Tuning a nanobody against a DUF6680 protein

The target is a DUF6680 domain-containing protein from Roseobacteraceae, possibly a single domain of it: MALESYFTIAAVLLSPLLAVQATKFLEKSAEKRSRRIAVYRTLMATRAQRLSPAHVEALNSIDLEFTDHGDKAIREAWKALLAHFSDRSYPENQKEQWVIRHIDLLVELLFEMGKRMGFEFDKTHIRTGIYSPQAFGDMEEEQAIVRRGVVEVLLGKRAVPIRIMQETHDDQNL

The starting binder is a nanobody, numbered sequentially along its chain: QVQLVESGGGLVQVGGSLRLSCVVSGSTFSGGYMGWYRQAPGKRREMVADIFKETLIYYAGSVKGRFTISRDNAKKTSYLQMNNVKPEDTGVYYCRLYDDGDYWGQGTQVTVSS

The two are predicted to dock like this:
């Protein structure tokens, strides 16, 4: 059997297998890019709502989705933000400074992510280009009050007022 | 194995200057975050200054304009230049590194005398 015919037969038999492997590779790469963009989109969309579950979950996904060598600047910015989250040295009269620092570090993180993802947003755009209606702020304050109240009740620092209603036979005739 | 060693503390007169150094060993010094903190007797530890990427720098309001933080990545060293010191600057000064972990030095005493 001629050597040329053997190579032709082998190419015909292996070509579908190589095509399947190339397709699987391309699909896996597209899924990875989609997850990375989803993290970035979520963080950008929620940058005014930094305590929202969506924002926090996206931050915590950075270590999973941004592991490439080219992502080093993103990981360093995330580590700086983590260092800030654990910083409890800000006294009560300097909590505004802590918030300003938080925002600056988040803007740096988003700038590095955007650059890596091919977006040309500058830091001023990232900082100022968002809509955050007052109703969302009011809802967050109300939820914080509820959480604080529940904790105080569970710790025995606050009582829950109750009203005892007596049942009568008139109620039972319904 | 990561160790932070502060030096340069001591006694300084009001209005004087002092330079603190923090030398890092056992780390690549590549995480980008370093900070300086202080604790006065009977008070909580407070942030004095921090630096990220040599350019993102913050100071506590009480030291802004008087203190300067810098870093030298080649020497694995962070510096805190303290100028025009005041009695309220007295305390133990700690260096912080956030890299592959959160690391603190043992502290160096700074005492400002009138």
């Amino acid at each position: 059997m001629a050597l040329e015919s053997y190579f032709t037969i082998a190419a015909v038999l292996l070509s579908p297998l190589l095509a399947v492997q190339a397709t699987k590779f391309l699909e896996k790469s597209a899924e990875k890019r989609s997850r990375r963009i989803a993290v970035y989109r979520t963080l950008m969309a929620t940058r005014a709502q930094r305590l929202s579950p969506a924002h926090v979950e996206a931050l915590n996904s950075i270590d999973l989705e941004f592991t490439d060598h080219g992502d080093k600047a993103i990981r360093e910015a995330w580590k700086a933000l983590l260092a800030h989250f654990s910083d409890r040295s800000y006294p009560e009269n300097q909590k505004e400074q802590w918030v300003i620092r938080h925002i600056d570090l988040l803007v740096e993180l988003l700038f590095e992510m955007g650059k890596r993802m091919g977006f040309e947003f500058d830091k001023t755009h990232i900082r100022t280009g968002i809509y955050s209606p007052q109703a969302f702020g009011d809802m967050e304050e109300e939820q914080a009050i509820v959480r604080r109240g529940v904790v105080e009740v569970l710790l025995g620092k606050r009582a829950v007022p109750i009203r005892i209603m007596q049942e009568t036979h008139d109620d039972q005739n319904l | 194995q990561v160790q932070l060693v502060e030096s340069g503390g001591g006694l300084v007169q009001v209005g004087g200057s002092l330079r603190l150094s923090c030398v890092v060993s056992g780390s690549t010094f590549s995480g980008g975050y370093m900070g300086w903190y202080r604790q006065a007797p009977g008070k909580r530890r407070e942030m004095v200054a921090d630096i990220f990427k040599e350019t993102l720098i913050y100071y506590a309001g009480s030291v802004k304009g008087r203190f300067t933080i810098s870093r030298d990545n080649a020497k694995k060293t962070s510096y805190l230049q303290m100028n025009n010191v005041k009695p309220e600057d007295t305390g133990v000064y700690y260096c912080r590194l956030y890299d592959d972990g959160d690391y603190w030095g043992q502290g160096t005493q700074v005492t400002v005398s009138s």

The site is mostly helical. Target Ala77, Ala80, Ala83 and Leu105 offer nonpolar surface among charged residues such as Glu76, Arg101 and Glu108, and an adjoining loop carries Asp87, Ser89 and Tyr90. All structures and outcomes here are computed predictions, untested by experiment. Each variant is built on the current lead and compared with it.

1. What happens to predicted affinity with p.Phe52Tyr + p.Asp102Ile? In CDR2, binder Phe52 rests against target Glu76, Ala77, Ala80, Leu105 and Glu108; in CDR3, Asp102 only grazes target Ser86. Result: it falls. No reliable pose emerges. An added hydroxyl may fit poorly at 52, but either substitution could be responsible.

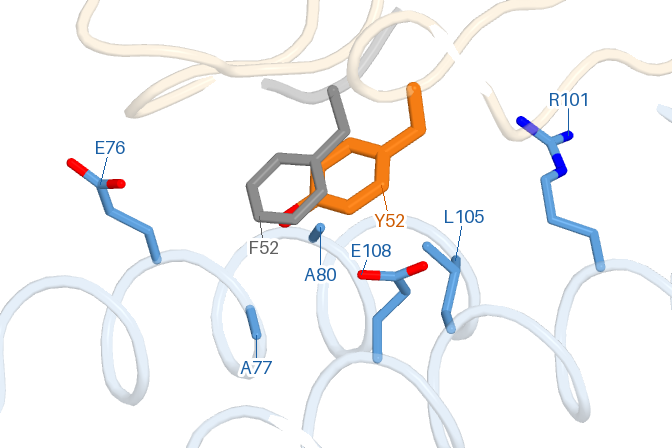
Position 52 in p.Phe52Tyr near target Ala77, Ala80 and Leu105, with the old side chain gray, the new one orange and target residues blue. These views use one predicted model apiece and draw its polar contacts as dashes; the text counts only contacts that most of the models share.

2. Would p.Tyr98Met be a step backward? This CDR3 tyrosine lies against target Lys79, Leu82 and Ala83. Result: yes, predicted binding worsens sharply. The binder cannot be placed with confidence, perhaps because flexible methionine is a poor substitute for a flat ring on this helix.

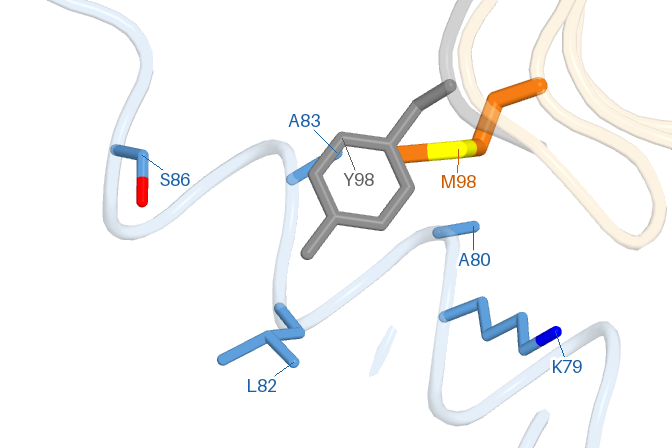
The p.Tyr98Met substitution beside target Lys79, Leu82 and Ala83.

3. Would one expect p.Asp102Gly to bind less well than the current lead? The binder's aspartate just brushes target Ser86. Result: yes, much weaker binding is expected. The pose becomes uncertain, which so slight a contact does not explain. Glycine might loosen CDR3.

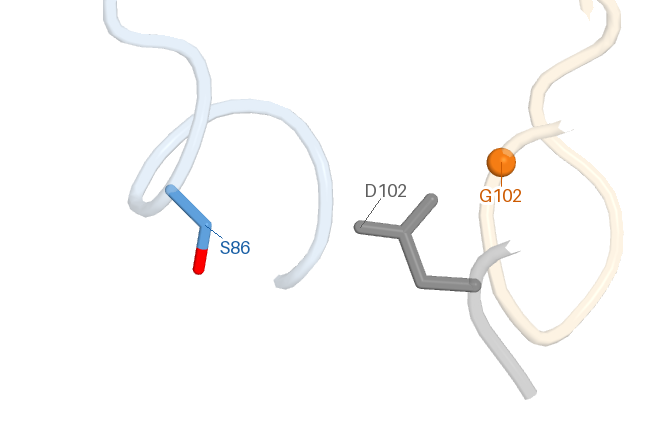
The p.Asp102Gly substitution with target Ser86.

4. Is p.Tyr33Leu + p.Leu56Ser harmful or helpful? Binder Tyr33, in CDR1, touches target Ala83, while Leu56, in CDR2, touches target Leu105. Result: helpful, by prediction, and this becomes the current lead. Leu33 covers both target Ala80 and Ala83. Ser56 hydrogen-bonds to target Arg101 through backbone and side chain, and meets Glu108. Elsewhere, binder Arg96 gains a salt bridge to target Asp87, while Lys53 loses one to target Glu108. Leucine plausibly suits the alanines and serine the charged patch, but their contributions cannot be separated.

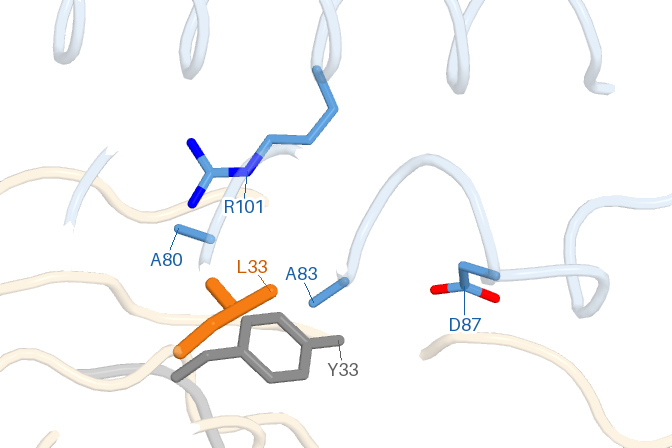
Position 33 in p.Tyr33Leu, with target Ala80, Ala83, Asp87 and Arg101.

5. How does predicted affinity respond to p.Phe52Asn? The binder's ring spans target Ala77, Ala80, Leu105 and two glutamates. Result: it drops steeply. The nanobody takes a different pose, with Asn52 merely skimming target Asp104 and Arg127. A small polar amide probably cannot anchor on the nonpolar patch.

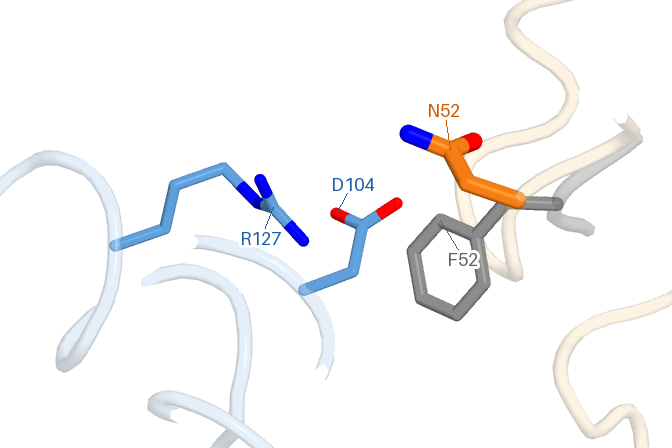
The p.Phe52Asn substitution near target Asp104 and Arg127, with the earlier binder laid onto the new pose.

6. Would p.Tyr58Trp set the binder back? In the current lead, this CDR2 tyrosine leans on target Gln97, Ile100 and Arg101. Result: no, the prediction is more like standing still, and tyrosine stays. Trp58 contacts target Arg101, Asp104 and Leu105 and hydrogen-bonds to Asp104. Binder Ser56 trades its bonds to target Arg101 for one to Glu108, so gains and losses may cancel.

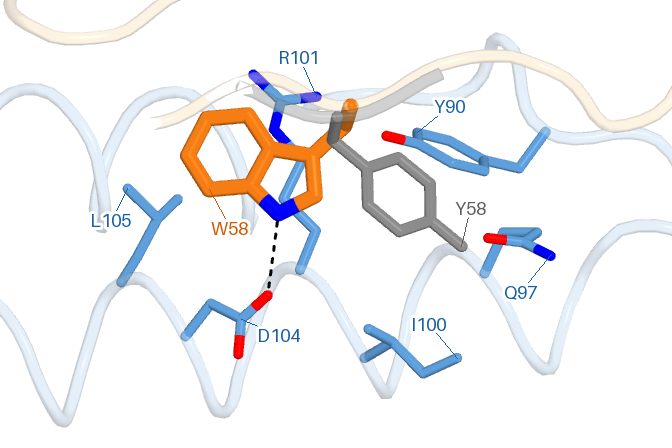
The p.Tyr58Trp substitution among target Gln97, Ile100, Arg101, Asp104 and Leu105.

7. Should we anticipate weaker binding from p.Ser56Arg? The binder's serine hydrogen-bonds to target Arg101 and sits against Glu108. Result: yes, far weaker binding is anticipated. No dependable pose is found. A long, positive side chain may crowd and repel target Arg101.

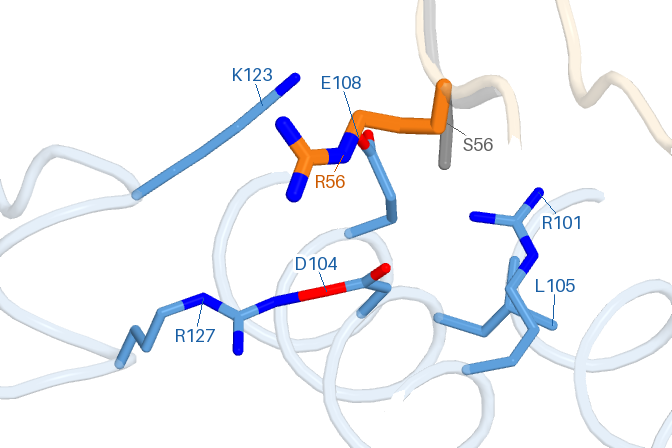
The p.Ser56Arg variant laid onto the earlier design's pose, near target Arg101, Glu108 and Lys123.

8. Does p.Gly31Asp + p.Tyr98Phe hurt or help the complex? Binder Gly31, in CDR1, hardly reaches target Glu76, and Tyr98 lies on target Lys79 and Ala83. Result: it is predicted to hurt. Phe98 keeps both contacts, while Asp31 brings a negative charge close to target Glu76. Repulsion is a plausible cause, though the missing hydroxyl could also matter.

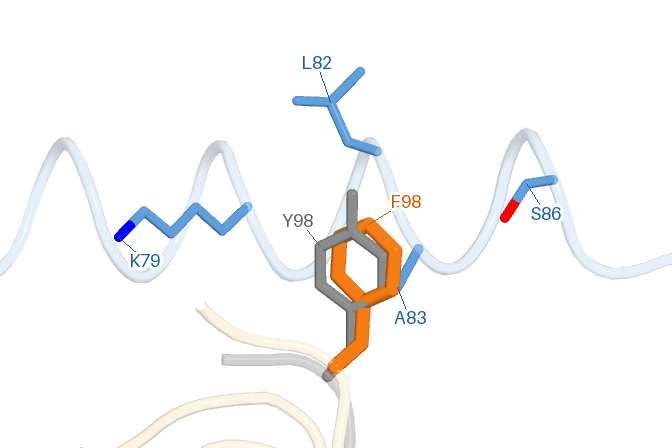
Position 98 in p.Tyr98Phe, beside target Lys79 and Ala83.

9. What does p.Phe52Lys do to predicted affinity? The binder's phenylalanine covers target Ala77, Ala80 and Leu105, with Glu76 and Glu108 alongside. Result: it falls a long way. No convincing pose remains. Despite those glutamates, the spot seems to need nonpolar coverage more than an opposite charge.

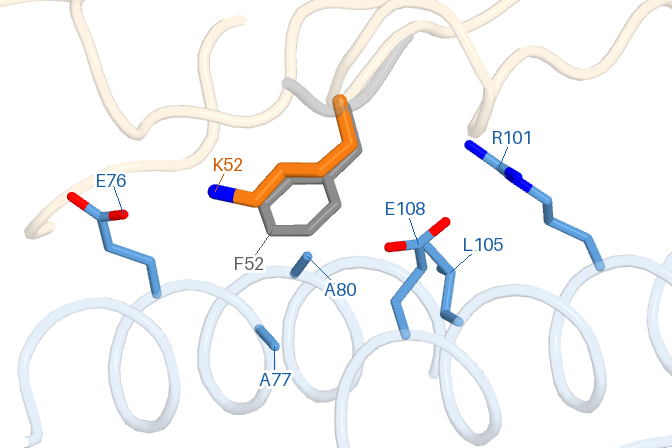
The p.Phe52Lys variant laid onto the earlier design's pose, with target Glu76, Ala80, Leu105 and Glu108.

10. Would p.Tyr58Phe be a step backward? Binder Tyr58 contacts target Gln97, Ile100 and Arg101. Result: no, a predicted step forward, making this the current lead. Phe58 touches the same residues, so the contacts alone do not explain the gain. The hydroxyl had no bond to the target in the previous lead, and removing it may spare the cost of shedding water.

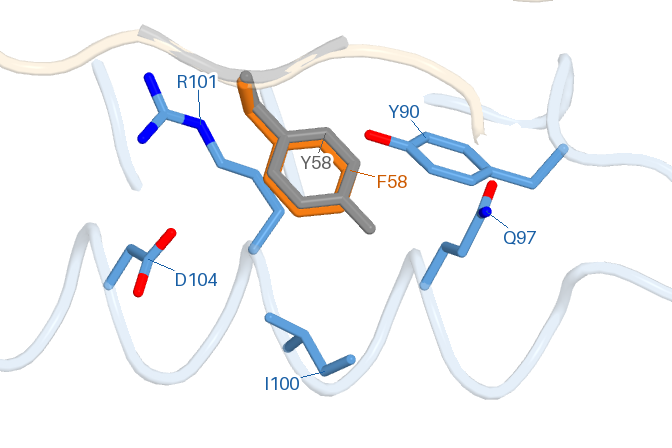
The p.Tyr58Phe substitution against target Gln97, Ile100 and Arg101.

11. Would one expect p.Phe52His to bind less well? Binder Phe52 reaches from target Glu76, Ala77 and Ala80 across to Leu105 and Glu108. Result: yes, much weaker binding is expected. His52 keeps the first group and hydrogen-bonds to the backbone of target Glu76, but loses Leu105 and Glu108. A smaller, more polar ring apparently fails to bridge the patch.

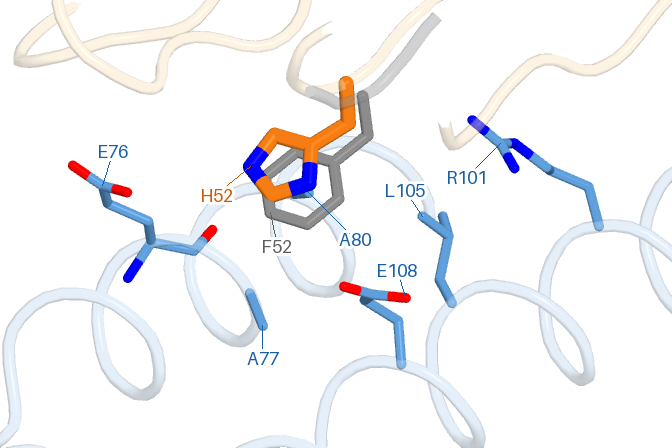
The p.Phe52His substitution with target Glu76, Ala77, Ala80, Leu105 and Glu108.

12. Is p.Phe58Leu harmful or helpful? The binder's ring sits on target Gln97, Ile100 and Arg101. Result: harmful in the prediction. Leu58 keeps these partners, but contacts shift elsewhere: binder Met47 gains target Gln94 and Gln97, while binder Leu33 loses target Ala80 and Phe52 loses target Glu76. A broad aromatic face may seat the nanobody better than a branched chain.

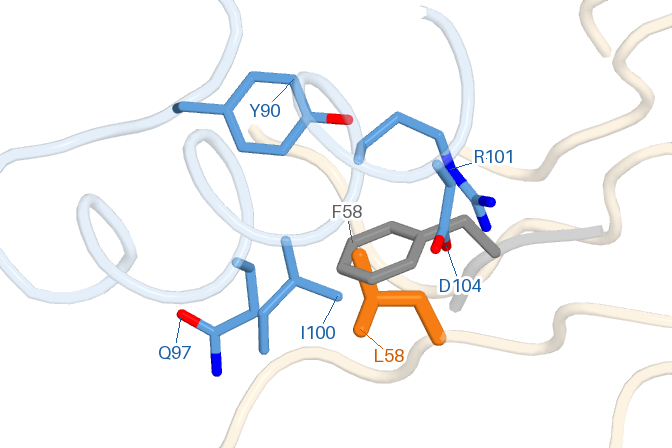
The p.Phe58Leu substitution against target Gln97, Ile100 and Arg101.

13. What happens to predicted affinity with p.Ser56Arg + p.Tyr98Phe? Binder Ser56 engages target Arg101 and Glu108, and Tyr98 contacts target Lys79 and Ala83. Result: it falls sharply. The pose is unresolved. Arg56 alone did the same in variant 7, making it the likelier cause.

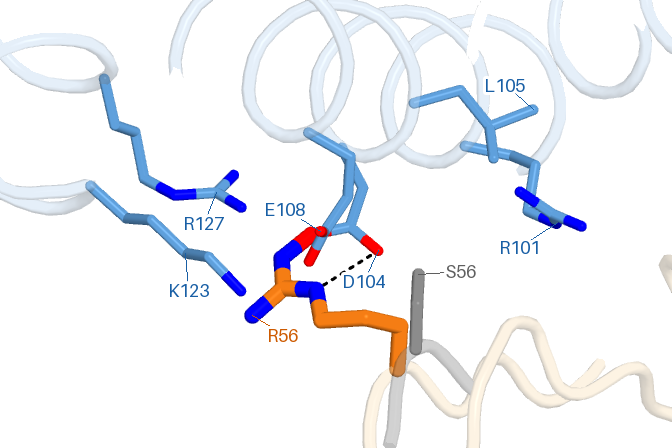
Position 56 in p.Ser56Arg, with target Arg101, Glu108 and Lys123.

14. Would p.Arg96Gly cost the binder ground? This CDR3 arginine hydrogen-bonds to target Ser86 and forms a salt bridge with Asp87. Result: yes, predicted binding worsens. Gly96 makes no lasting contact, and binder framework residue Tyr37 also lets go of target Asp87. The arginine probably helps hold that loop against the nanobody.

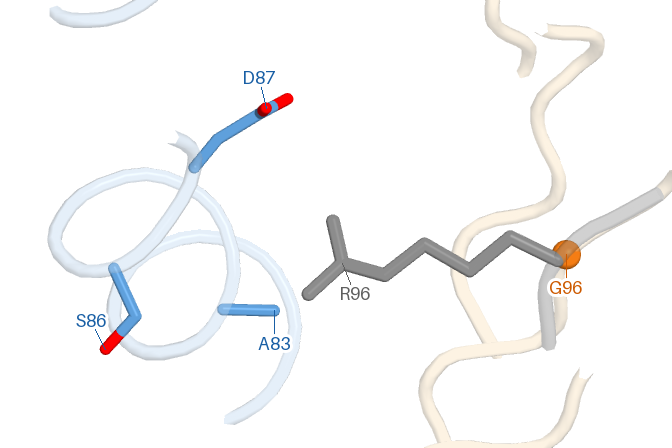
The p.Arg96Gly substitution near target Ala83, Ser86 and Asp87.

15. Should we anticipate weaker binding from p.Ser56His? The binder's serine bonds to target Arg101 and touches Glu108. Result: yes, far weaker binding is anticipated. His56 keeps the backbone bond to target Arg101 but exchanges the side-chain bond for one to Glu108. That hardly explains so large a loss; a rigid ring may simply fit badly here.

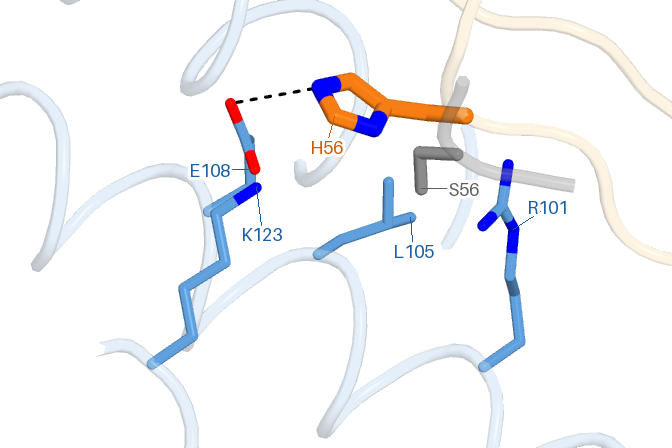
The p.Ser56His substitution with target Arg101, Leu105 and Glu108.

16. Does p.Asp50Asn harm or help the complex? Binder Asp50, in CDR2, forms a salt bridge with target Arg101. Result: it is predicted to help, and the variant becomes the current lead. Asn50 hydrogen-bonds to both target Tyr90 and Arg101, although binder Arg96 loses its bond to target Ser86. A neutral amide may be easier to bury, especially with acidic target Asp87 in the neighborhood.

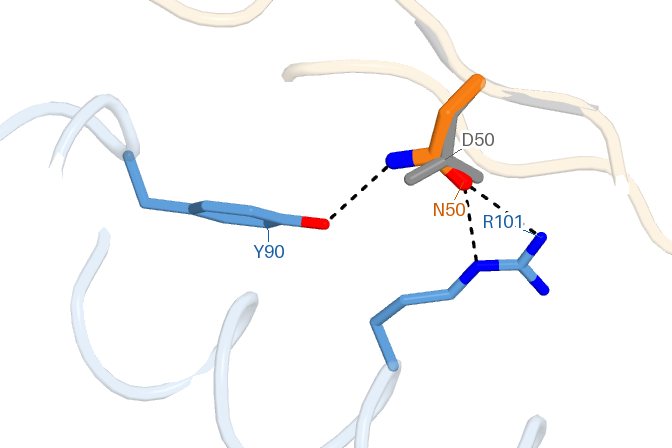
The p.Asp50Asn substitution with target Tyr90 and Arg101.

17. How does predicted affinity respond to p.Ile51Leu + p.Lys53Arg? In CDR2, binder Ile51 scarcely touches target Arg101, and Lys53 forms a salt bridge with target Glu112. Result: it holds steady, and the current lead stays. Leu51 remains marginal. Arg53 keeps target Glu112, adds a salt bridge to Glu76 and hydrogen-bonds to the backbone of Ala73. These additions bring no clear benefit, perhaps because water competes for them.

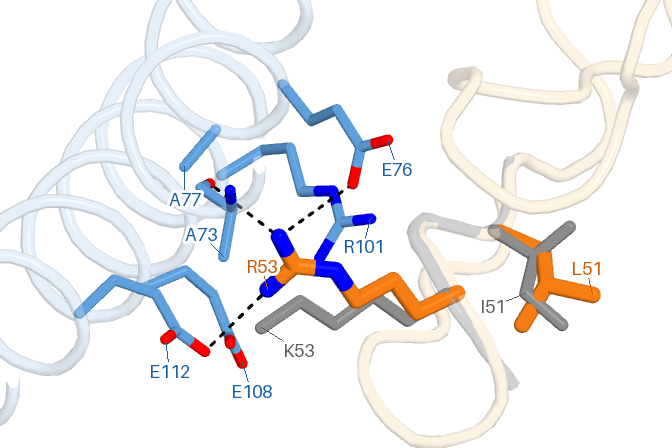
The p.Ile51Leu + p.Lys53Arg substitutions, with target Ala73, Glu76, Arg101 and Glu112.

The best design overall is variant 16, carrying p.Tyr33Leu + p.Asp50Asn + p.Leu56Ser + p.Tyr58Phe. It has a confidently modelled interface and is predicted to bind far better than the start.

Its sequence is: QVQLVESGGGLVQVGGSLRLSCVVSGSTFSGGLMGWYRQAPGKRREMVANIFKETSIFYAGSVKGRFTISRDNAKKTSYLQMNNVKPEDTGVYYCRLYDDGDYWGQGTQVTVSS

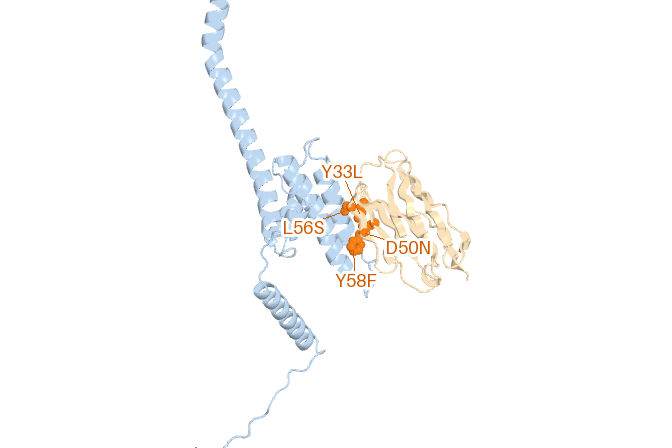
The final complex, with the target pale blue, the binder pale orange and side chains that differ from the start as orange spheres.

The predictions favor a binder built on aromatic contacts: Phe52 across target Ala77, Ala80 and Leu105, Phe58 against target Tyr90, Gln97, Ile100 and Arg101, and Tyr98 on target Lys79 and Ala83. Around target Arg101, they favor compact, neutral hydrogen bonders, binder Asn50 and Ser56, though the serine's benefit appears only together with Leu33, which rests on target Ala80. Binder Arg96 supplies a positive charge for target Asp87, framework Tyr37 and Met47 hold the same target loop, and either lysine or arginine at binder position 53 can meet target Glu112.

On the binder, the predictions argue against polar or charged replacements at 52, arginine or histidine at 56, leucine at 58, methionine at 98, and glycine at 96 or 102. An acid at 31, near target Glu76, is also suspect, though it is never tested alone.